# Reading substitutions in a minibinder for a tautomerase-like protein

The target is a tautomerase cis-CaaD-like domain-containing protein from Hypocreales.

Target sequence: MPLWNIYHTEGTFASQEIRNKLAQDITKIYSRGENGLPAFYVVVQFIPLPAGHVFVGGEARDEKPFVRLVIQHMAVHSHEGVHMEDFPKQFSDYISATIKPYIADKGYDWEITVTDTQREFWRFNGIAPPPWRSEAERAWARDGRPSEWEGNKE

Starting binder: GSKKKISDEDYEYMLQFYFIMLYHLKDRAKELAADPDIDEEQLEFLNQFIEDAGYFLEELEDLFDDDNDEDLDDFFEDFQDLLDEFLAFRAELR

Predicted starting complex, target first:
């Protein structure tokens, strides 16, 4: 269940067309291919902060746009595991390139943090999500909505 | 197994993210290859990249299905090279 909270100085993403395109590009990160996530798993929220409400290093950032992306993903806790050391860099490089036209290419300062969430607590309209690659997940992806599925507890 | 410090579930979720990235990279390469402004040399790169991404997806399926200790470090290093090539290609388009 990818959640992208995009905190930004007021006016940074003022155009509805820009917000639509960026949100669609973010959604495509996860939803393409044979076993991509259902597109509705991806939520993108633009959170404008008023002038005088964004401080970096103790100084207000009213004149130059500042963007802070707080991303919540699946429960992948990367730590001392030998094979886990590459993923954070590769994923971060990948998502940075995806958003580059909207942020870095505009000369904005920006920061990203990624946190894991426990899949066991996930609910879509109160329904626990089906396993990845399951027939039920493919139905959710096709239908664009959650539905009851066989094998869900009960 | 040797050197697994995370749960099998967390390992599978990590592999899922690599699948997702490869699907998207391959999809993006196909979109670029369909752009009429792409020249012949650029199209040759994109077609090769699409094929390579397909080989990476097959290798990743083997890692996912077998849950063996094949050389995962080689996969991650090779993925970095694939990603760097695509990002460098995109940077030259702009």
């Amino acid at each position: 269940m990818p959640l992208w909270n995009i905190y930004h100085t007021e006016g940074t993403f003022a155009s509805q067309e820009i917000r639509n395109k960026l949100a669609q590009d973010i959604t495509k990160i996860y939803s393409r291919g044979e076993n991509g996530l259902p597109a509705f798993y991806v939520v993108v929220q633009f959170i404008p902060l008023p002038a005088g409400h964004v401080f970096v290093g103790g100084e207000a950032r009213d004149e130059k746009p500042f963007v802070r992306l707080v991303i919540q993903h699946m429960a992948v806790h990367s730590h001392e595991g030998v094979h886990m050391e590459d993923f954070p860099k590769q994923f971060s490089d990948y998502i940075s390139a995806t958003i580059k036209p909207y942020i870095a290419d505009k000369g904005y300062d920006w920061e990203i943090t990624v946190t894991d969430t426990q899949r066991e607590f996930w609910r879509f309209n109160g329904i626990a999500p089906p396993p990845w690659r399951s027939e039920a997940e493919r139905a959710w992806a096709r239908d664009g909505r959650p539905s009851e599925w066989e094998g869900n507890k009960e | 197994g040797s050197k697994k410090k995370i749960s099998d579930e967390d390992y599978e979720y990590m592999l899922q993210f690599y699948f997702i990235m490869l699907y998207h990279l391959k999809d993006r390469a196909k979109e670029l290859a369909a752009d009429p402004d792409i020249d012949e040399e650029q199209l040759e790169f994109l077609n090769q990249f699409i094929e390579d991404a397909g080989y990476f997806l097959e290798e990743l399926e083997d890692l996912f299905d077998d849950d063996n200790d094949e050389d995962l470090d080689d996969f991650f290093e090779d993925f970095q090279d694939l990603l760097d090539e695509f990002l460098a290609f995109r940077a030259e388009l702009r």

All structures and outcomes here are computed predictions, and none has been measured.

## F76S

Phe76, in the binder's third helix, rests against target His83 and Asp86 and makes a backbone hydrogen bond to Gln90. What happens when it shrinks to serine?

Prediction: Affinity increases, and this mutant becomes the incumbent. Ser76 keeps only the backbone bond, while the binder shifts and its Asp10 reaches target Gly81 and Met84. Removing the ring may let the helices settle more comfortably.

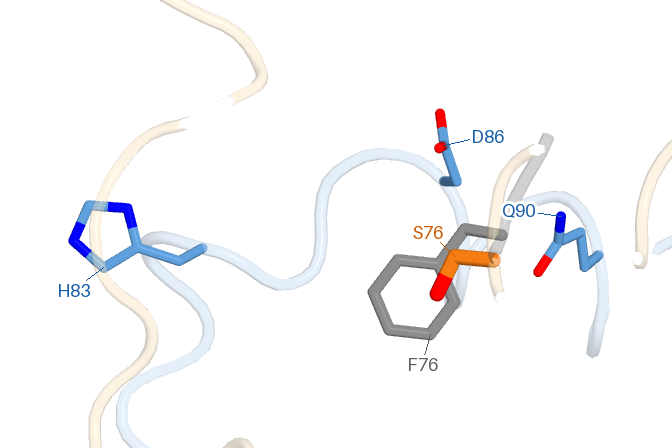
F76S beside target His83, Asp86 and Gln90, with the old side chain gray, the new one orange and target residues blue. Only one of the repeated predictions is pictured each time, with dashes for its possible hydrogen bonds; some don't hold up in repeat predictions, and the text doesn't count them.

## K4F + Y23E + H24G

Binder Lys4, in a loop, touches target His83. On the first helix, Tyr23 meets target Arg32, and His24 lies against Lys28, Ile29 and Tyr94, hydrogen-bonding to the last. How does replacing all three fare?

Prediction: The mutant takes over as incumbent, with increased affinity. The pose moves again: Phe4 touches target Gly81, Glu23 hydrogen-bonds to Asn35, and Gly24 hardly makes contact. The new polar bonds may help, though no substitution is isolated.

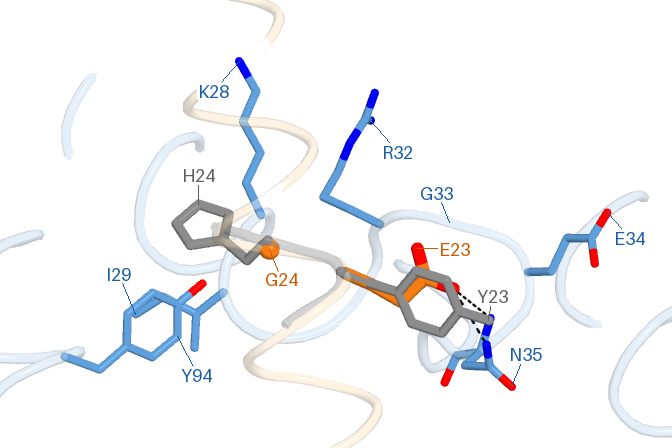
H24G and Y23E near target Lys28, Arg32, Asn35 and Tyr94.

## D10N + F19H + L72M

Binder Asp10 hydrogen-bonds to target His79, Phe19 covers Asn35 and Trp132, and Leu72 grazes Met84. What do replacements of similar size do?

Prediction: Affinity decreases sharply. His19 keeps the same partners and Met72 leans on target Met84, but Asn10 loses the His79 bond and binder Glu23 lets go of Asn35. These polar losses may outweigh the added packing.

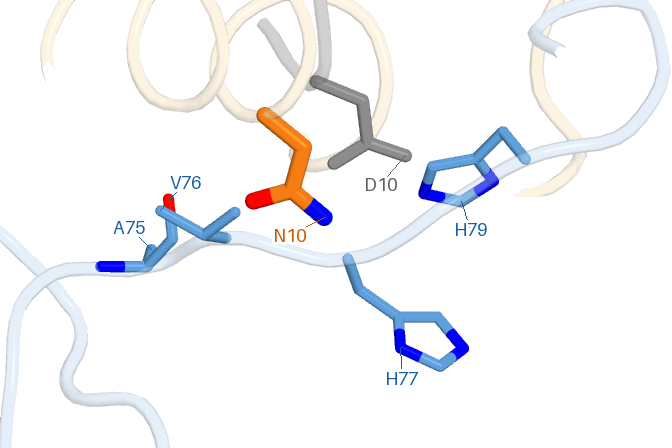
D10N near target Val76, His77 and His79.

## M14D + L72F + F79R

Binder Met14 nestles among target Val76, Met84 and Phe87, Leu72 brushes Met84, and Phe79 sits against Gln90. How do two charges and a new ring fit?

Prediction: A large decrease in affinity follows. Asp14 hydrogen-bonds to target His77 and His83, Phe72 touches Val82, and Arg79 finds no lasting partner. The new bonds probably cannot repay the lost hydrophobic packing.

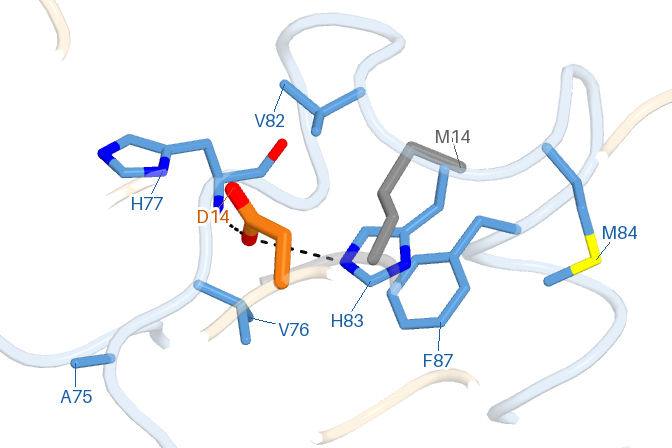
M14D among target Val76, His77, His83, Met84 and Phe87.

## G1S + E12R + L25Y

Binder Gly1 has no regular partner, Glu12 skims target Trp132, and Leu25 contacts Tyr94. What comes of enlarging each?

Prediction: Affinity decreases steeply. Ser1 stays free, Arg12 lies on target Trp132, and Tyr25 still meets Tyr94. Binder Gln16 loses Trp132, so the larger residues may displace existing contacts.

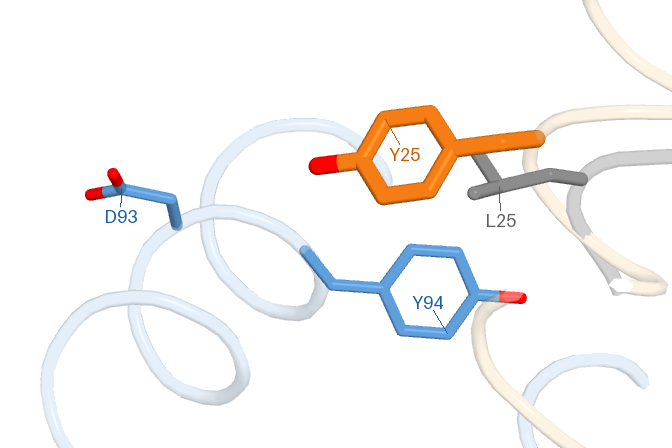
L25Y beside target Asp93 and Tyr94.

## E12D + G24F + F64Y

Binder Glu12 just reaches target Trp132, and Gly24 has only faint contact with Lys28, Arg32 and Tyr94. Phe64, on the second helix, lies against Trp132 and Arg133. Which way does this combination go?

Prediction: Affinity increases, giving a new incumbent. Phe24 spreads across target Lys28, Ile29, Arg32 and Tyr94, Tyr64 keeps the old partners, and Asp12 has none. Filling the space beside glycine is a plausible reason, although the three substitutions share the result.

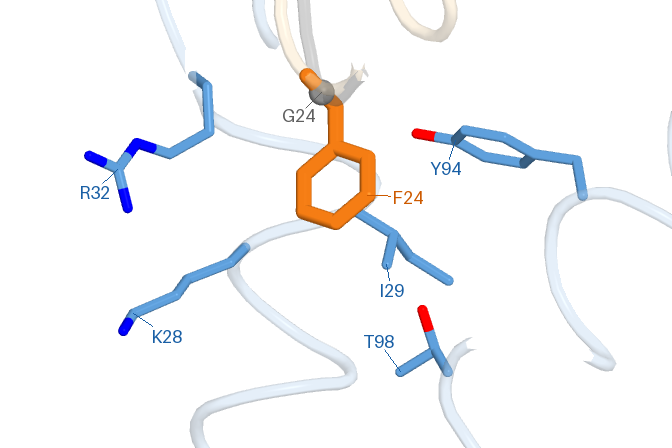
G24F among target Lys28, Ile29, Arg32 and Tyr94.

## F17T

Binder Phe17 sits among target His73, Met74, Val76, Phe87 and Phe91. What does a small polar residue do here?

Prediction: This substitution alone decreases affinity greatly. Thr17 hydrogen-bonds to target His73 and still touches both phenylalanines, but loses Met74 and Val76. It probably leaves this largely hydrophobic pocket underfilled.

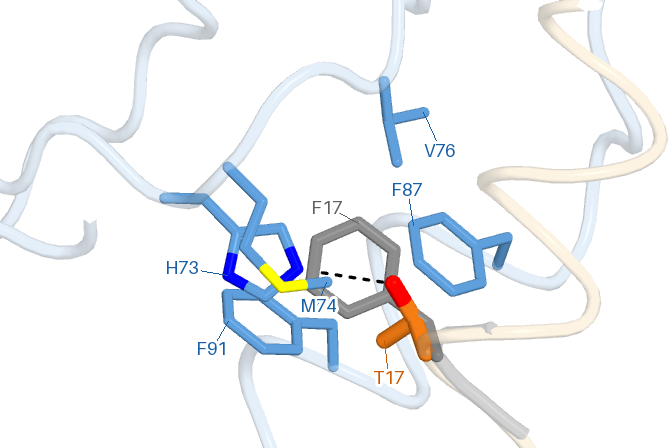
F17T among target His73, Met74, Val76, Phe87 and Phe91.

## F17T + E77K + Q80N

The incumbent's Phe17 occupies that pocket, while its Glu77 and Gln80 hydrogen-bond to target His83 and Gln90, respectively. What if all three change?

Prediction: Again, affinity decreases heavily. Thr17 bonds to target His73 but packs only against Phe87, and Lys77 loses His83. Asn80 bonds to both Asp86 and Gln90, apparently too little to offset the missing ring.

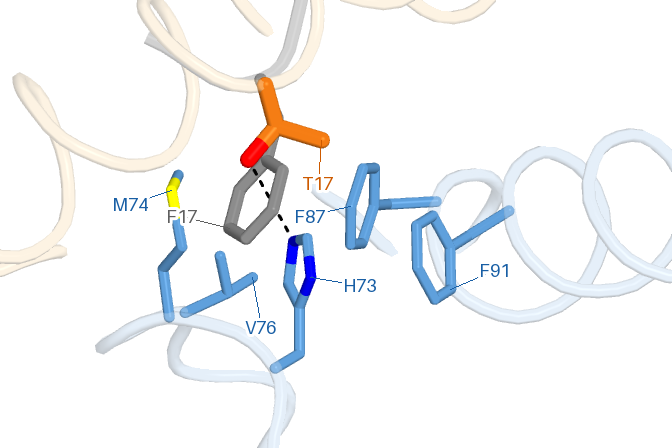
F17T with target His73, Met74, Val76, Phe87 and Phe91.

## K3R + F24L + Y64Q

Binder Lys3 has no settled contact, Phe24 spans target Lys28, Ile29, Arg32 and Tyr94, and Tyr64 covers Trp132 and Arg133. How much do the rings matter?

Prediction: The decrease in affinity is large. Leu24 retains only target Ile29 and Tyr94, Gln64 trades its packing for a hydrogen bond to Arg133, and Arg3 grazes Glu80. Either ring's broad surface may be missed.

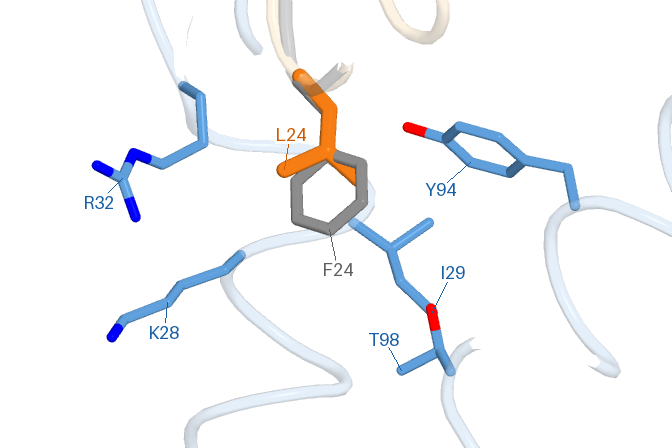
F24L near target Lys28, Ile29, Arg32 and Tyr94.

## Q16I + L25A + E61D

Binder Gln16 touches target Trp132, Leu25 touches Tyr94, and Glu61 forms a salt bridge with Arg133. What follows from one more hydrophobic side chain and two shorter ones?

Prediction: Affinity decreases substantially. Ile16 adds target Leu37 and Asp61 keeps the bridge, but Ala25 no longer reaches Tyr94. Binder Ile20 and Met21 also lose Leu37 and Phe87, respectively, suggesting disturbed packing along the first helix.

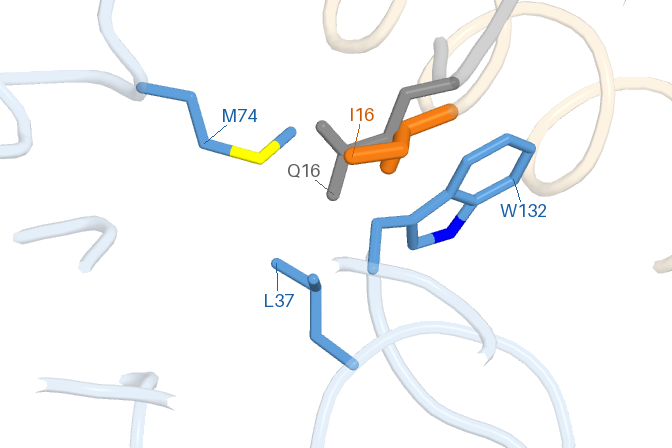
Q16I near target Leu37, Met74 and Trp132.

## L25K + E61Q + E77P

Binder Leu25 meets target Tyr94, Glu61 pairs with Arg133, and Glu77 bonds to His83. What is the effect of changing one residue on each helix?

Prediction: Affinity decreases drastically, and the mutant has no reliable modelled placement. Its contacts cannot be read, but proline may disrupt the third helix, and glutamine cannot form a salt bridge.

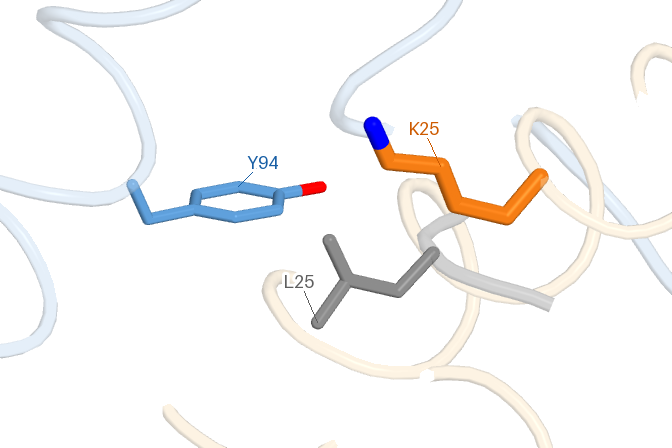
L25K beside target Tyr94, with the mutant laid onto the incumbent's pose.

## F17T + F24G + E51K

Binder Phe17 fills the pocket by target Phe87 and Phe91, Phe24 covers the patch around Ile29 and Tyr94, and Glu51 has no steady partner. What happens with both rings removed and a charge reversed?

Prediction: Affinity decreases, though less than with F17T alone. Thr17 again bonds to target His73, Gly24 scarcely touches its patch, and Lys51 stays free. Binder Glu31 gains a salt bridge to target Lys28, but the contacts do not clearly explain the milder loss.

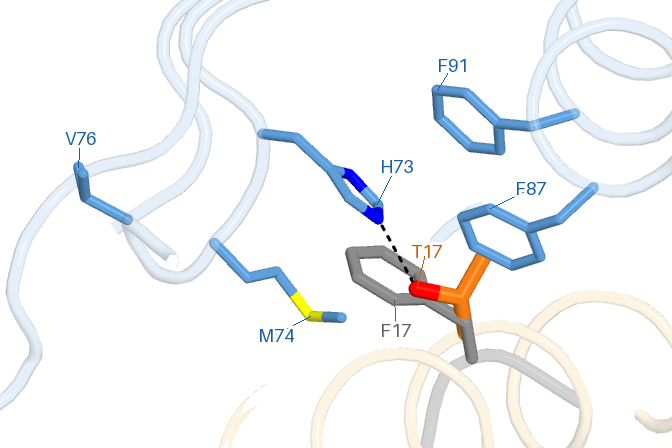
F17T surrounded by target His73, Met74, Val76, Phe87 and Phe91.

## M14Y

Binder Met14 contacts target Val76, Met84 and Phe87. How does an aromatic replacement compare?

Prediction: Affinity is essentially unchanged, and the incumbent stays. Tyr14 keeps the same partners, suggesting that this site accepts different bulky side chains.

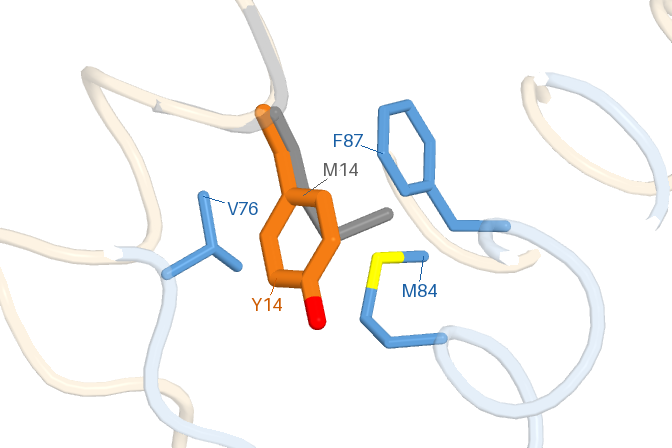
M14Y against target Val76, Met84 and Phe87.

## E23N + F24V + E31D

Binder Glu23 touches target Gly33 and bonds to Asn35, Phe24 spans Lys28, Ile29, Arg32 and Tyr94, and Glu31 lacks a regular partner. What does shortening all three do?

Prediction: There is a steep decrease in affinity. Asn23 loses target Asn35 and Val24 keeps only Arg32 and Tyr94. Asp31 gains a salt bridge to Arg32, which seemingly cannot compensate for the lost reach.

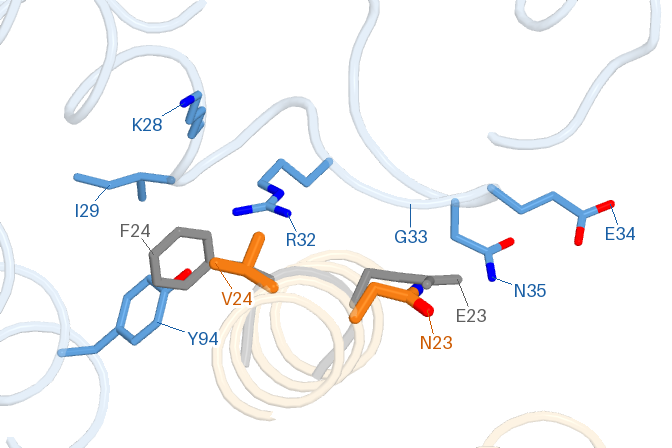
F24V and E23N near target Ile29, Arg32, Asn35 and Tyr94.

## E61H

Binder Glu61 makes the salt bridge to target Arg133. How does histidine serve in its place?

Prediction: Affinity decreases. His61 hydrogen-bonds to target Arg133, but binder Phe19 and Tyr64 lose their contact with it. The negative charge may hold the arginine where those rings can reach it.

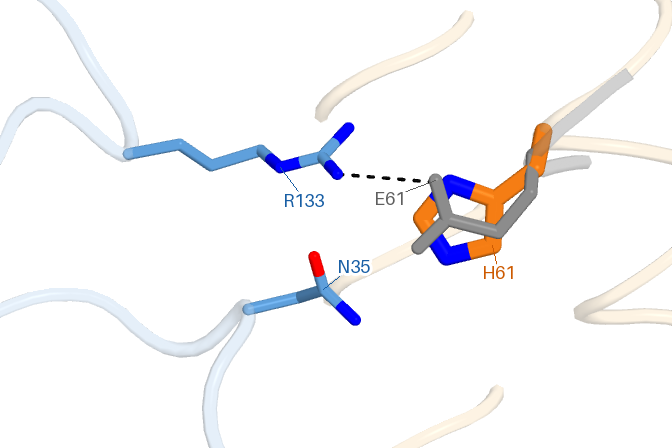
E61H near target Asn35 and Arg133.

## Y18T

Binder Tyr18 lies against target Phe87 and hydrogen-bonds to Gln90. What if the hydroxyl comes on a shorter side chain?

Prediction: Affinity decreases by a wide margin. Thr18 loses both partners and merely brushes target Met84. Tyrosine probably supplies both a packing surface and the length to place its hydroxyl.

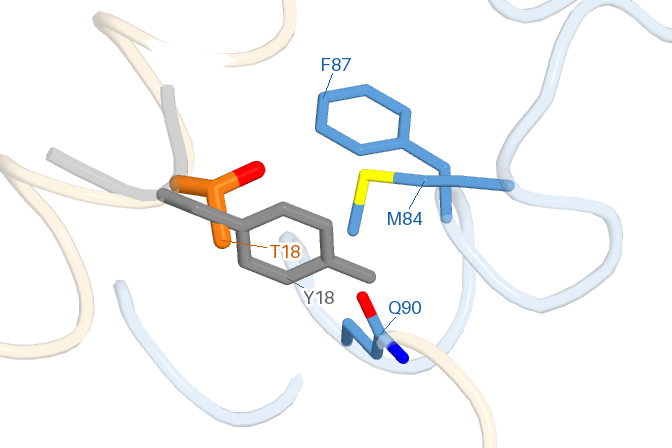
Y18T near target Met84, Phe87 and Gln90.

## E23Q + D73E + F79M

Binder Glu23 bonds to target Asn35, Asp73 bonds to the backbone of His83 and Met84, and Phe79 rests on Gln90. How do these conservative substitutions fare?

Prediction: The mutant's affinity decreases greatly. Gln23 moves to target Arg32, Glu73 touches His83 without the backbone bonds, and Met79 hardly reaches Gln90. Backbone bonds demand precise geometry, which glutamate's extra carbon may spoil.

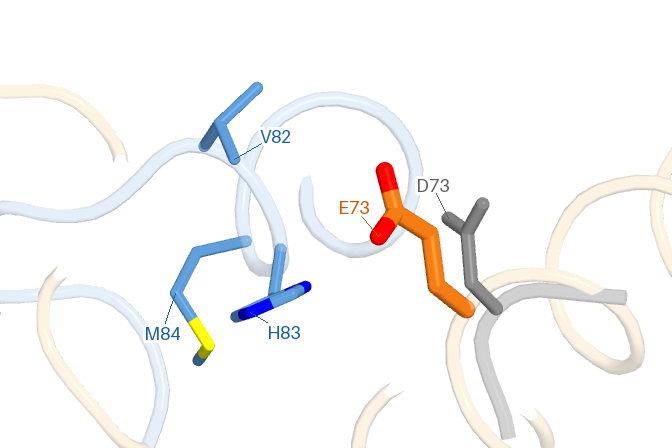
D73E beside target Val82, His83 and Met84.

## I6V + E31M + L87D

Binder Ile6, in the opening loop, touches target His79 and Met84, Glu31 is unpaired, and Leu87 lies against Asp93. Where do these changes lead?

Prediction: They bring a large decrease in affinity. Val6 only skims target Val82, Met31 and Asp87 have no stable partners, and binder Asp73 loses its backbone bonds. Valine may be too short, and target Asp93 may repel the new aspartate.

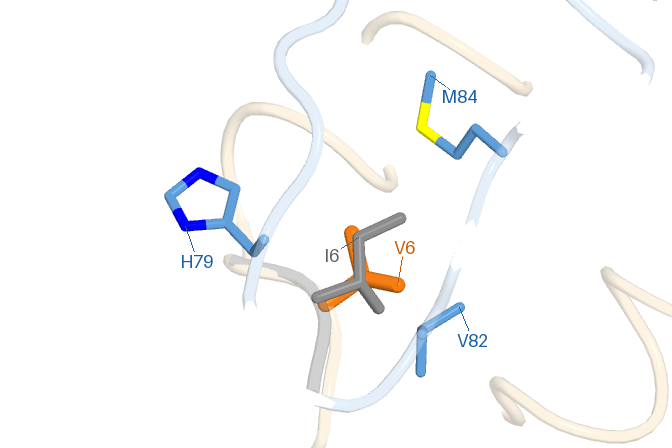
I6V near target His79, Val82 and Met84.

## The resulting design

The best design is the incumbent established by E12D + G24F + F64Y. Relative to the start, it carries K4F + E12D + Y23E + H24F + F64Y + F76S. Its predicted affinity is far higher, and its interface is modelled with confidence.

Final binder: GSKFKISDEDYDYMLQFYFIMLEFLKDRAKELAADPDIDEEQLEFLNQFIEDAGYFLEELEDLYDDDNDEDLDDFSEDFQDLLDEFLAFRAELR

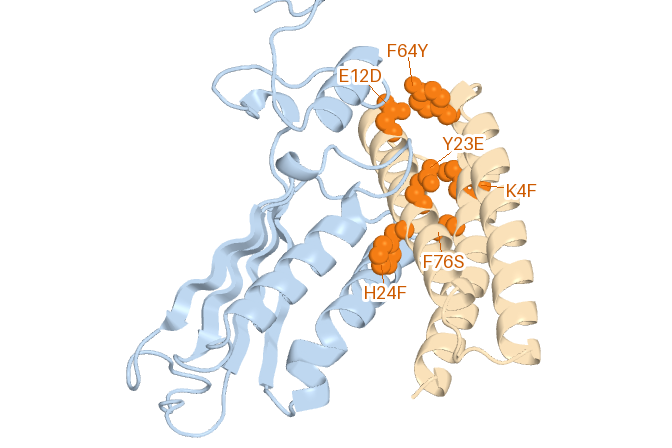
The whole final complex, with the target pale blue, the binder pale orange and side chains that differ from the start as orange spheres.

## What this target wants

The predictions favor a binder whose first helix lays large side chains across the target's hydrophobic surface. The clearest evidence is for binder Phe17, in the pocket by target Met74, Val76, Phe87 and Phe91, and binder Tyr18, reaching Phe87 and Gln90. Binder position 14 accepts methionine or tyrosine. Single substitutions also favor an acidic binder residue 61 opposite target Arg133, and serine over phenylalanine at binder position 76.

Combined substitutions give less certain support to binder Phe24 and Leu25 by target Tyr94, an aromatic residue 64 by Trp132, Glu23 bonding to Asn35, and Asp73 bonding to the backbone of His83 and Met84.

The predictions disfavor shrinking the binder's rings at 17 and 18 to threonine. More tentatively, they warn against a charge at binder position 14, proline in the third helix, and an acid facing target Asp93. A new hydrogen bond seldom appears to repay lost hydrophobic packing.